Designing a nanobody against a protein adenylyltransferase

The site considered here, on a protein adenylyltransferase from Amycolatopsis endophytica, sets acidic and basic side chains beside an aromatic ring and open backbone groups. A binder must cover the nonpolar surface while compensating the polar groups for the water they lose. All structures and binding outcomes described here come from computation, not measurement.

Target sequence: MYEWASRTRTVNISKEQSTFCAWQFVDDEISAILAQLEQDRWLVGLNREKFVERLAHYYGEINARHPFREGNGRTQRAFLRQLAAAAGWRLDWSALNRDDNLTASRENFRTAGTGLLIRVLNPVVVRI

Starting nanobody sequence: EVQLVESGGGLVQAGGSLRLSCVASGITIKYDRMAWYRQPPGNERDWVATIFLDATEYADSVKGRFTVSRDNAKNTLYLQMNSLEPEDTATYYCWDSNSNIWGQGTLVTVSS

Here is the predicted structure of the unmutated complex.
Amino acid sequence: MYEWASRTRTVNISKEQSTFCAWQFVDDEISAILAQLEQDRWLVGLNREKFVERLAHYYGEINARHPFREGNGRTQRAFLRQLAAAAGWRLDWSALNRDDNLTASRENFRTAGTGLLIRVLNPVVVRI
Amino acid sequence: EVQLVESGGGLVQAGGSLRLSCVASGITIKYDRMAWYRQPPGNERDWVATIFLDATEYADSVKGRFTVSRDNAKNTLYLQMNSLEPEDTATYYCWDSNSNIWGQGTLVTVSS
């Protein structure tokens, strides 16, 4: 049975421009990311270059914060697939180079820079 | 206005220790990615250490000797520097990622 009051929360994000499913989130650590996304209009209406740039930002923030209890990889990718789909994009995670992703994620942690993450995520993003 | 003020630098003999402080105002650092950088005389600014939430990472050259930490009640970032070497001589800068603000720096000189 899910215990709503202590460790995880179900977040139901539903707006006309956004069609997110309910997600299991770890505490309030994800709340800051969701607030940023709302102000960023859930990344809707961006051209491909801008979408990849903003996706890289949120990808890095989720990596650094570790907001999902089941480990960041699987739940993070599922969350980002839904975000992208609602904004008109498909994420092909098979195009993600593992070693380059580790390198890019480390630099992002150190400096908040997204340049390497953008390169790693660019082949992942496909128009629907 | 966001300000970062470093202190604790000085002259120290090789093998010695110093603790640097970075007092923040205008922001709450608890949730920020913050870092220490250093600029050796006549050289570029080099990354030293980053802290974000409960995670830390260090440059290879200081790993095992330096420790970054923070005191949220004092809104202060620290760098504990042990086993100092002459190559650690530099001006040390505190940096806040969210505001992209740097402190003015504190000079550390390690004599042989």

Numbering runs sequentially along each chain rather than following an antibody scheme. At the outset, the binder's Arg33 in CDR1 forms a salt bridge with target Glu61. In CDR2, Thr50, Phe52 and Ala55 gather around target Phe109, Leu53 rests against target Arg65, and Glu57 pairs with target Arg110. Framework Trp47 also meets that arginine, and Trp95 in CDR3 lies against target Thr111. Each step makes one or more swaps in the parent sequence, meaning the best design so far, and is compared with it.

Step 1. The swaps R33M and T50W are together predicted to bind far worse. The model cannot place this variant reliably. Methionine lacks the charge with which Arg33 pairs with target Glu61, and tryptophan is much bulkier than Thr50, which hydrogen-bonds to the backbone of target Arg110. Either could be responsible, and neither is kept.

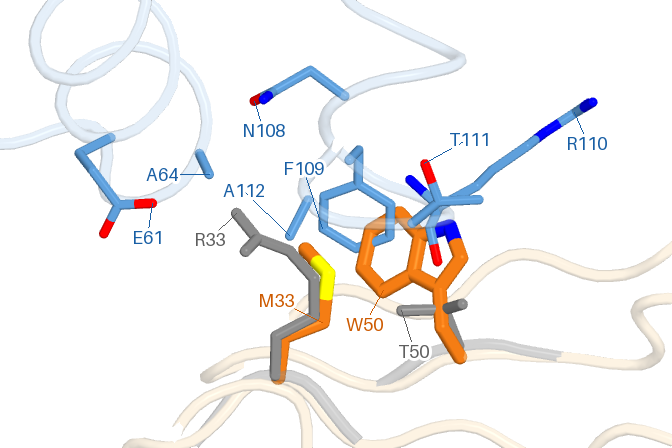
R33M and T50W, laid onto the parent's pose near target Glu61, Phe109 and Arg110, with old side chains gray, new ones orange and target residues blue. Each close-up shows one of several predicted models, with close polar atoms joined by dashes; the text counts only contacts that most of the models share.

Step 2. R33G alone is computed to be highly unfavorable. Again no dependable binding arrangement emerges. Glycine removes the side chain that reaches target Glu61, bonds to the Phe109 backbone and lies against Ala112. This suggests that Arg33 anchors the interface, and it stays.

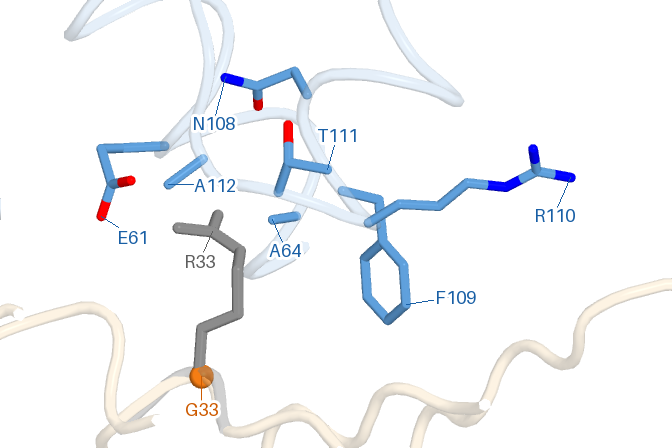
R33G, laid onto the parent's pose beside target Glu61, Phe109 and Ala112.

Step 3. E57D brings a predicted gain. Aspartate keeps the salt bridge with target Arg110 but gives up glutamate's packing against Arg106, Phe109 and Arg110. The binder shifts: Thr50 loses its packing, the Tyr31 backbone bonds to target Arg65, and Arg33 moves toward target Gly60 and Ala64. The shorter acid may hold the charge pair with less flexibility to lose, though the shift clouds the explanation. Asp57 enters the parent sequence.

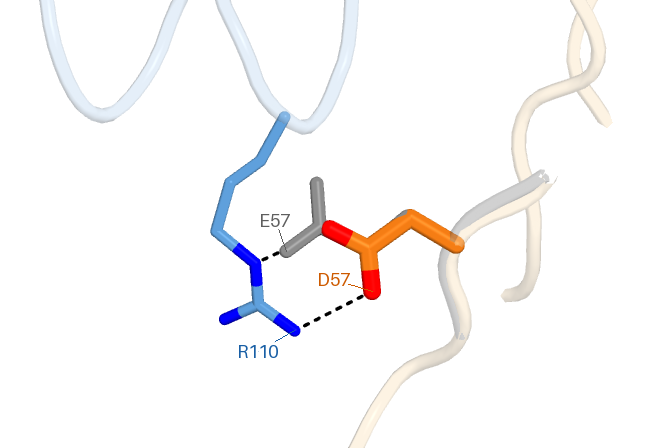
E57D beside target Arg110, with the old binder laid onto the new pose.

Step 4. With A55D in CDR2 and S97A in CDR3, the design is predicted to bind better. Ala55 has no consistent partner in the parent, whereas Asp55 hydrogen-bonds to target His66 and rests on Phe109. Position 97 only grazes the target, before and after. The binder shifts again, giving up the Tyr31 bond but restoring Thr50's packing and bonding Trp47 to the backbone of target Arg110. The credit cannot be divided, and both swaps are carried forward.

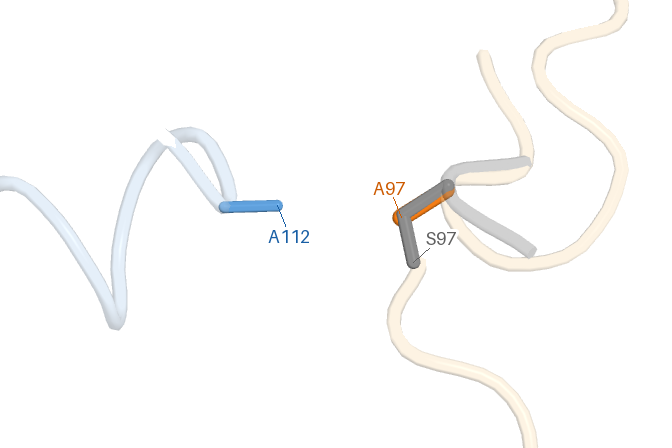
S97A near target Ala112, with the old binder laid onto the new pose.

Step 5. R33I makes the design far less likely to bind, by the model. No trustworthy complex results. Isoleucine offers nonpolar bulk, but it can neither pair with target Glu61 nor donate the hydrogen bond that Arg33 now makes to the backbone of target Asn108. Filling space here seems insufficient, and arginine remains.

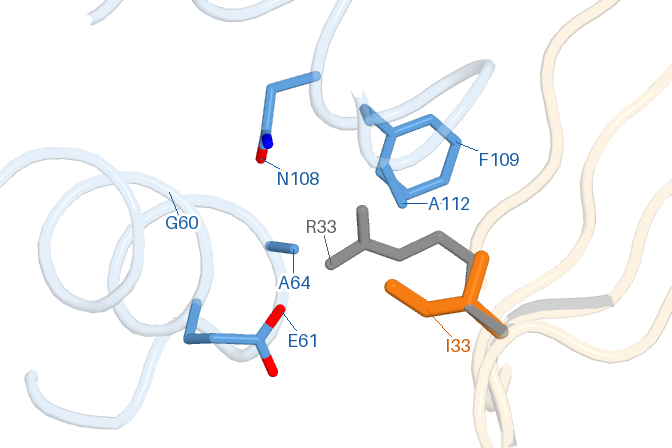
R33I, laid onto the parent's pose near target Glu61, Asn108 and Ala112.

Step 6. Combining R33Y with T50V gives a large predicted loss. The binder's placement is again uncertain. Tyrosine can donate a hydrogen bond but has no positive charge for target Glu61, while valine mimics threonine's shape without its hydroxyl. Since losing Arg33 is damaging by itself, this says little about position 50. Both swaps are dropped.

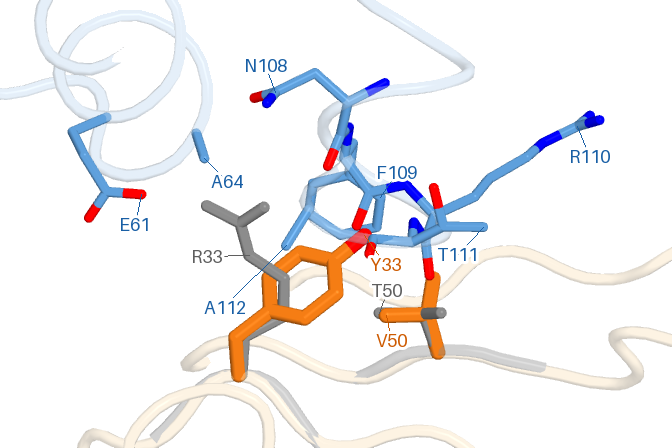
R33Y and T50V, laid onto the parent's pose near target Glu61, Phe109 and Arg110.

Step 7. T56Y leaves predicted binding about the same. Threonine and tyrosine at this CDR2 position both merely brush target Phe109, so the added ring apparently finds nothing useful to cover. Thr56 is retained.

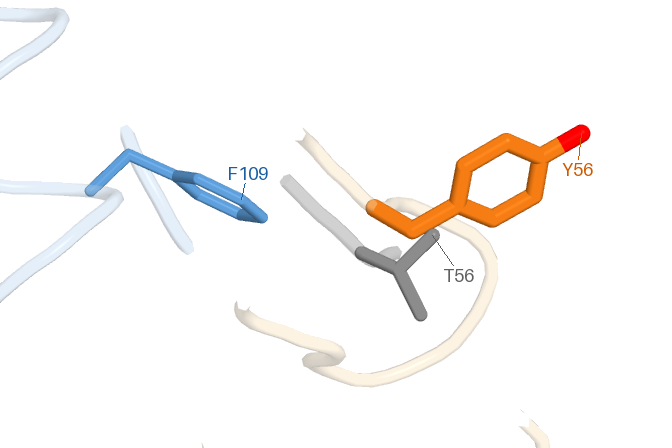
T56Y near target Phe109.

Step 8. F52L is computed to be favorable. Leucine lies against the same target residues as phenylalanine: Ala64, Arg65 and Phe109. Meanwhile the binder's Arg33 trades its bond to the target backbone from Asn108 to Phe109 and comes near the like charge of Arg65. A smaller, branched side chain may fit this patch more comfortably, although the contacts alone do not explain the gain. Leu52 joins the parent sequence.

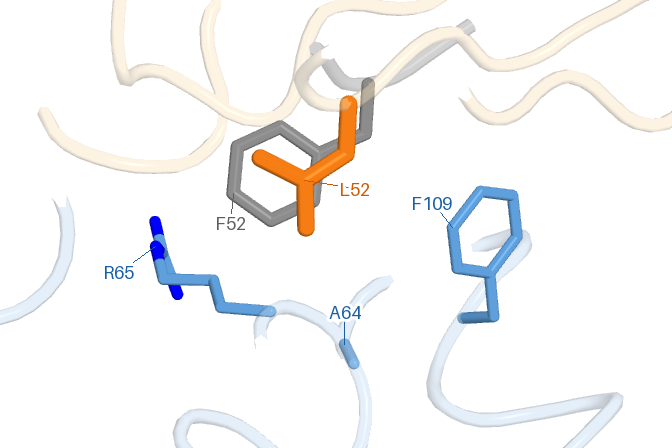
F52L against target Ala64, Arg65 and Phe109.

Step 9. T28N and N98D together produce no clear predicted change. Position 28 in CDR1 stays out of regular contact. In CDR3, Asp98 turns a glancing contact with target Arg65 into a salt bridge, but also sits near the negative target Glu61. Attraction and repulsion may cancel, and neither swap is adopted.

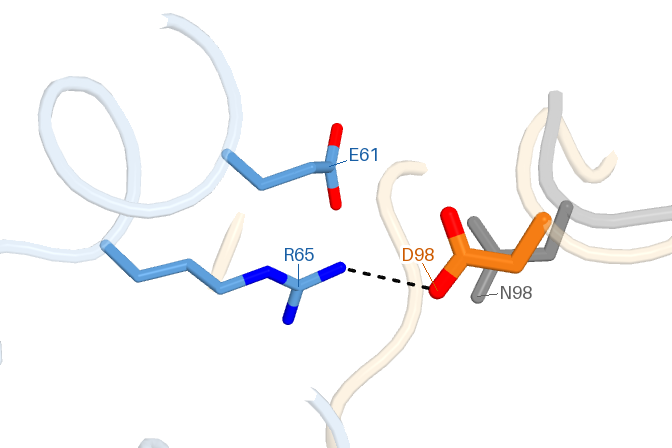
N98D near target Glu61 and Arg65.

Step 10. The combination of Y31I, D55K and W95R is predicted to bind better. Ile31 in CDR1 gives up tyrosine's contacts with target Glu29 and Arg65, while the neighboring Asp32 gains a salt bridge to Arg65, close to Glu61. Lys55 keeps aspartate's contact with target Phe109 and adds a hydrogen bond to the Arg65 backbone. Arg95 replaces tryptophan's packing on target Thr111 with a bond to its backbone. Long hydrogen-bond donors plausibly suit these backbone groups, but no swap can be credited individually. All three pass into the parent sequence.

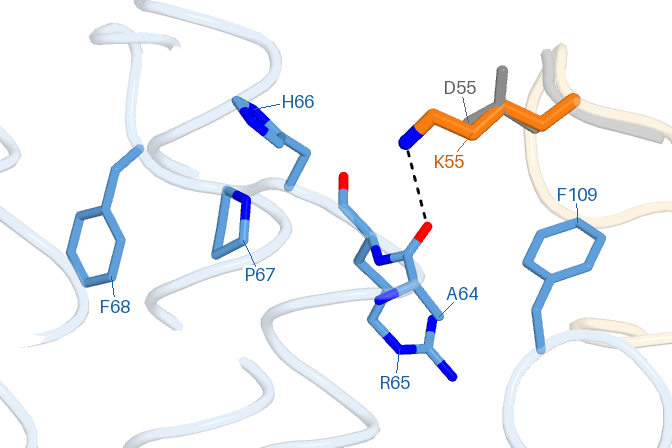
D55K near target Arg65, His66 and Phe109.

Step 11. D32G, D57W and R95S are jointly computed to be very unfavorable. The model settles on no convincing complex. The swaps remove the acids that pair with target Arg65 and Arg110, along with the long side chain that reaches the Thr111 backbone. The damage cannot be apportioned, and the parent sequence stands.

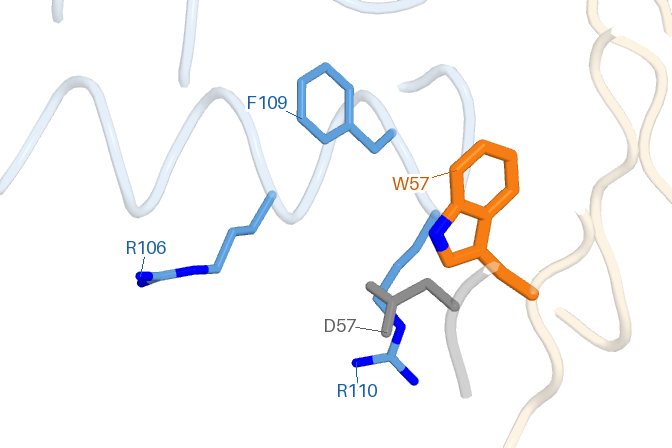
D57W near target Arg106, Phe109 and Arg110.

Step 12. With T56R, the design is about as likely to bind as before, by the model. Arginine, like threonine and tyrosine, only skims target Phe109. Position 56 seems to lie outside the working interface, and the swap is not kept.

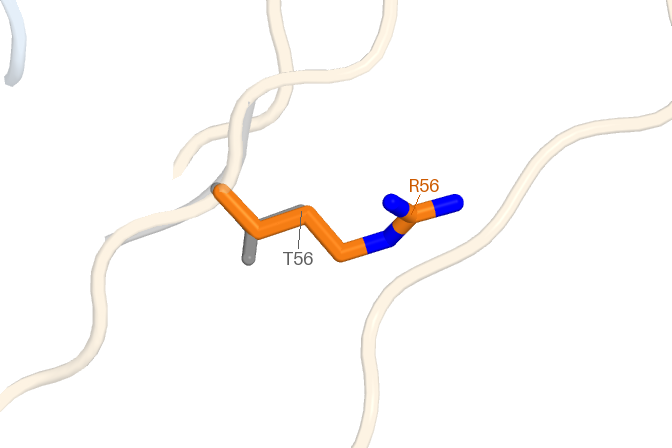
T56R, with no target residue close enough to be drawn.

Step 13. The pair D32Q and A97M is predicted to bind worse. Neutral Gln32 loses aspartate's salt bridge with target Arg65. Met97 presses against target Thr111 and Ala112, which alanine hardly reaches, but the binder's Arg33 loses its packing on Ala112 and Leu53 its packing on Arg65. The lost charge, crowding by methionine, or both could account for the result. Both swaps are set aside.

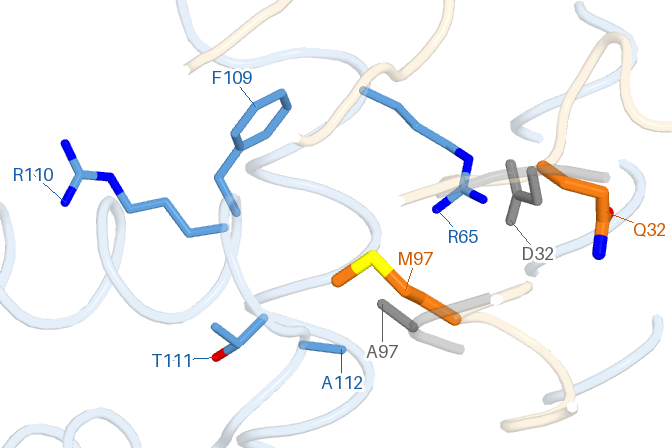
A97M and D32Q near target Arg65, Thr111 and Ala112.

Step 14. A35V, T56L and D57Y together bring a large predicted loss. Val35 in CDR1 makes only faint contact, as alanine does, and Leu56 makes none that persists. Tyr57 lies against target Arg110 but cannot form aspartate's salt bridge. The binder shifts, and Asp32 parts from target Arg65. The missing acid is a plausible cause, though this step does not isolate it. The parent sequence is unchanged.

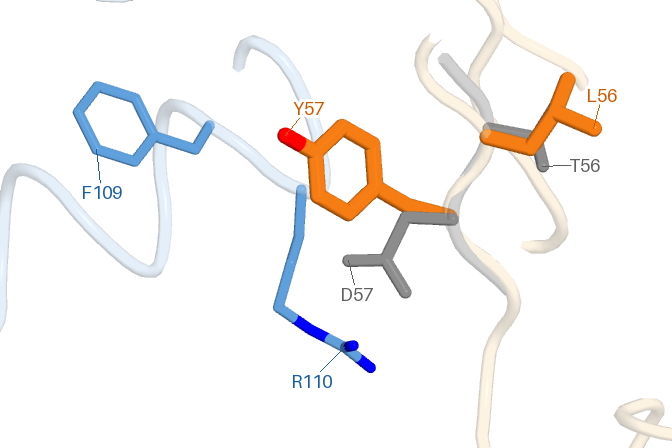
D57Y and T56L near target Phe109 and Arg110, with the old binder laid onto the new pose.

Step 15. R95F is computed to be unfavorable. Phenylalanine rests on target Ala112 but cannot reproduce arginine's hydrogen bond to the Thr111 backbone, and the binder's Asp32 also loses its salt bridge. New packing by Ile31 and Trp47 apparently fails to repay these polar losses, so Arg95 stays.

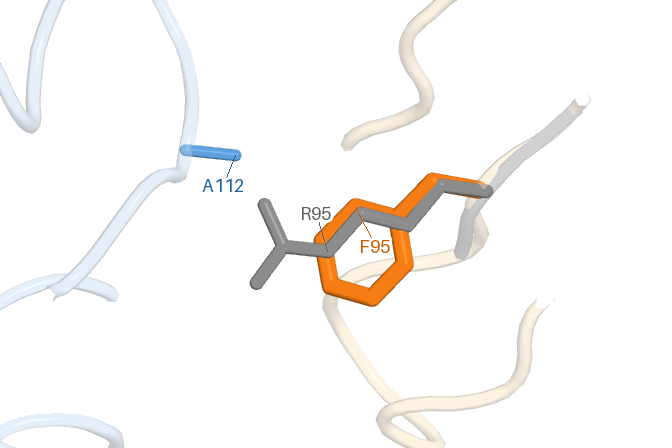
R95F beside target Ala112, with the old binder laid onto the new pose.

Step 16. K55A with A97S is predicted to be roughly neutral. Ala55 still meets target Phe109 but loses lysine's bond to the Arg65 backbone. Ser97 remains marginal, and the binder's Asn98 gains a hydrogen bond to target Glu61. Either the lysine bond matters little or the new bond offsets it. The parent sequence keeps Lys55 and Ala97.

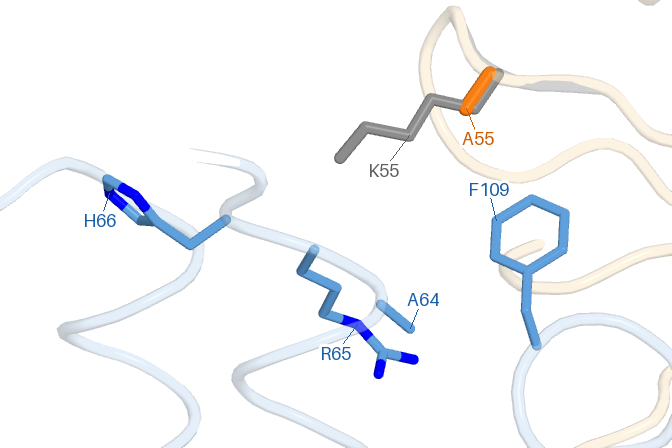
K55A near target Arg65, His66 and Phe109.

Step 17. D57S is predicted to bind far worse. Serine scarcely reaches target Arg110, losing both the salt bridge and the packing that aspartate has by now acquired on Phe109 and Arg110. The binder's Asp32 also separates from target Arg65. This lone swap supports the inference from the tryptophan and tyrosine variants that position 57 needs a negative charge. Asp57 stays.

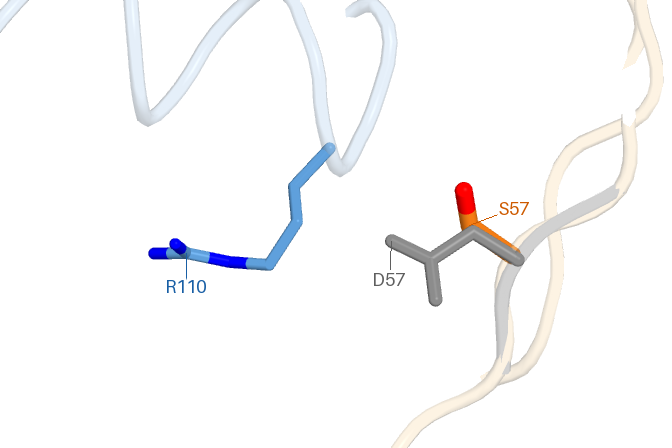
D57S beside target Arg110, with the old binder laid onto the new pose.

The best design overall is the one from step 10, carrying Y31I, F52L, A55K, E57D, W95R and S97A relative to the start. It is predicted to bind far better than the starting nanobody, and its interface is modelled with confidence.

Final sequence: EVQLVESGGGLVQAGGSLRLSCVASGITIKIDRMAWYRQPPGNERDWVATILLDKTDYADSVKGRFTVSRDNAKNTLYLQMNSLEPEDTATYYCRDANSNIWGQGTLVTVSS

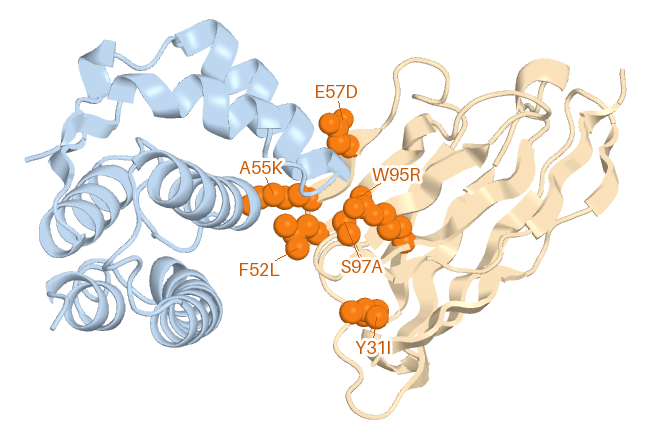
The final complex, with the target pale blue, the binder pale orange and side chains that differ from the start as orange spheres.

Against this target, the predictions favor above all an arginine at binder position 33, facing target Glu61, and an acid at 57, preferably aspartate, facing target Arg110. Between them, leucine at 52 suits the patch formed by target Ala64, Arg65 and Phe109 better than phenylalanine does. At 95, arginine reaching the target's Thr111 backbone is preferred to phenylalanine. Asp32, paired with target Arg65, appears worth keeping, as do Trp47, Thr50 and Leu53, although none is tested alone. Positions 55 and 56 seem more tolerant, and 97 is safest kept small. The predictions disfavor replacing the charges at 33 or 57 with neutral side chains of any size, and they offer little reward for an added acid that approaches target Glu61 as well as Arg65.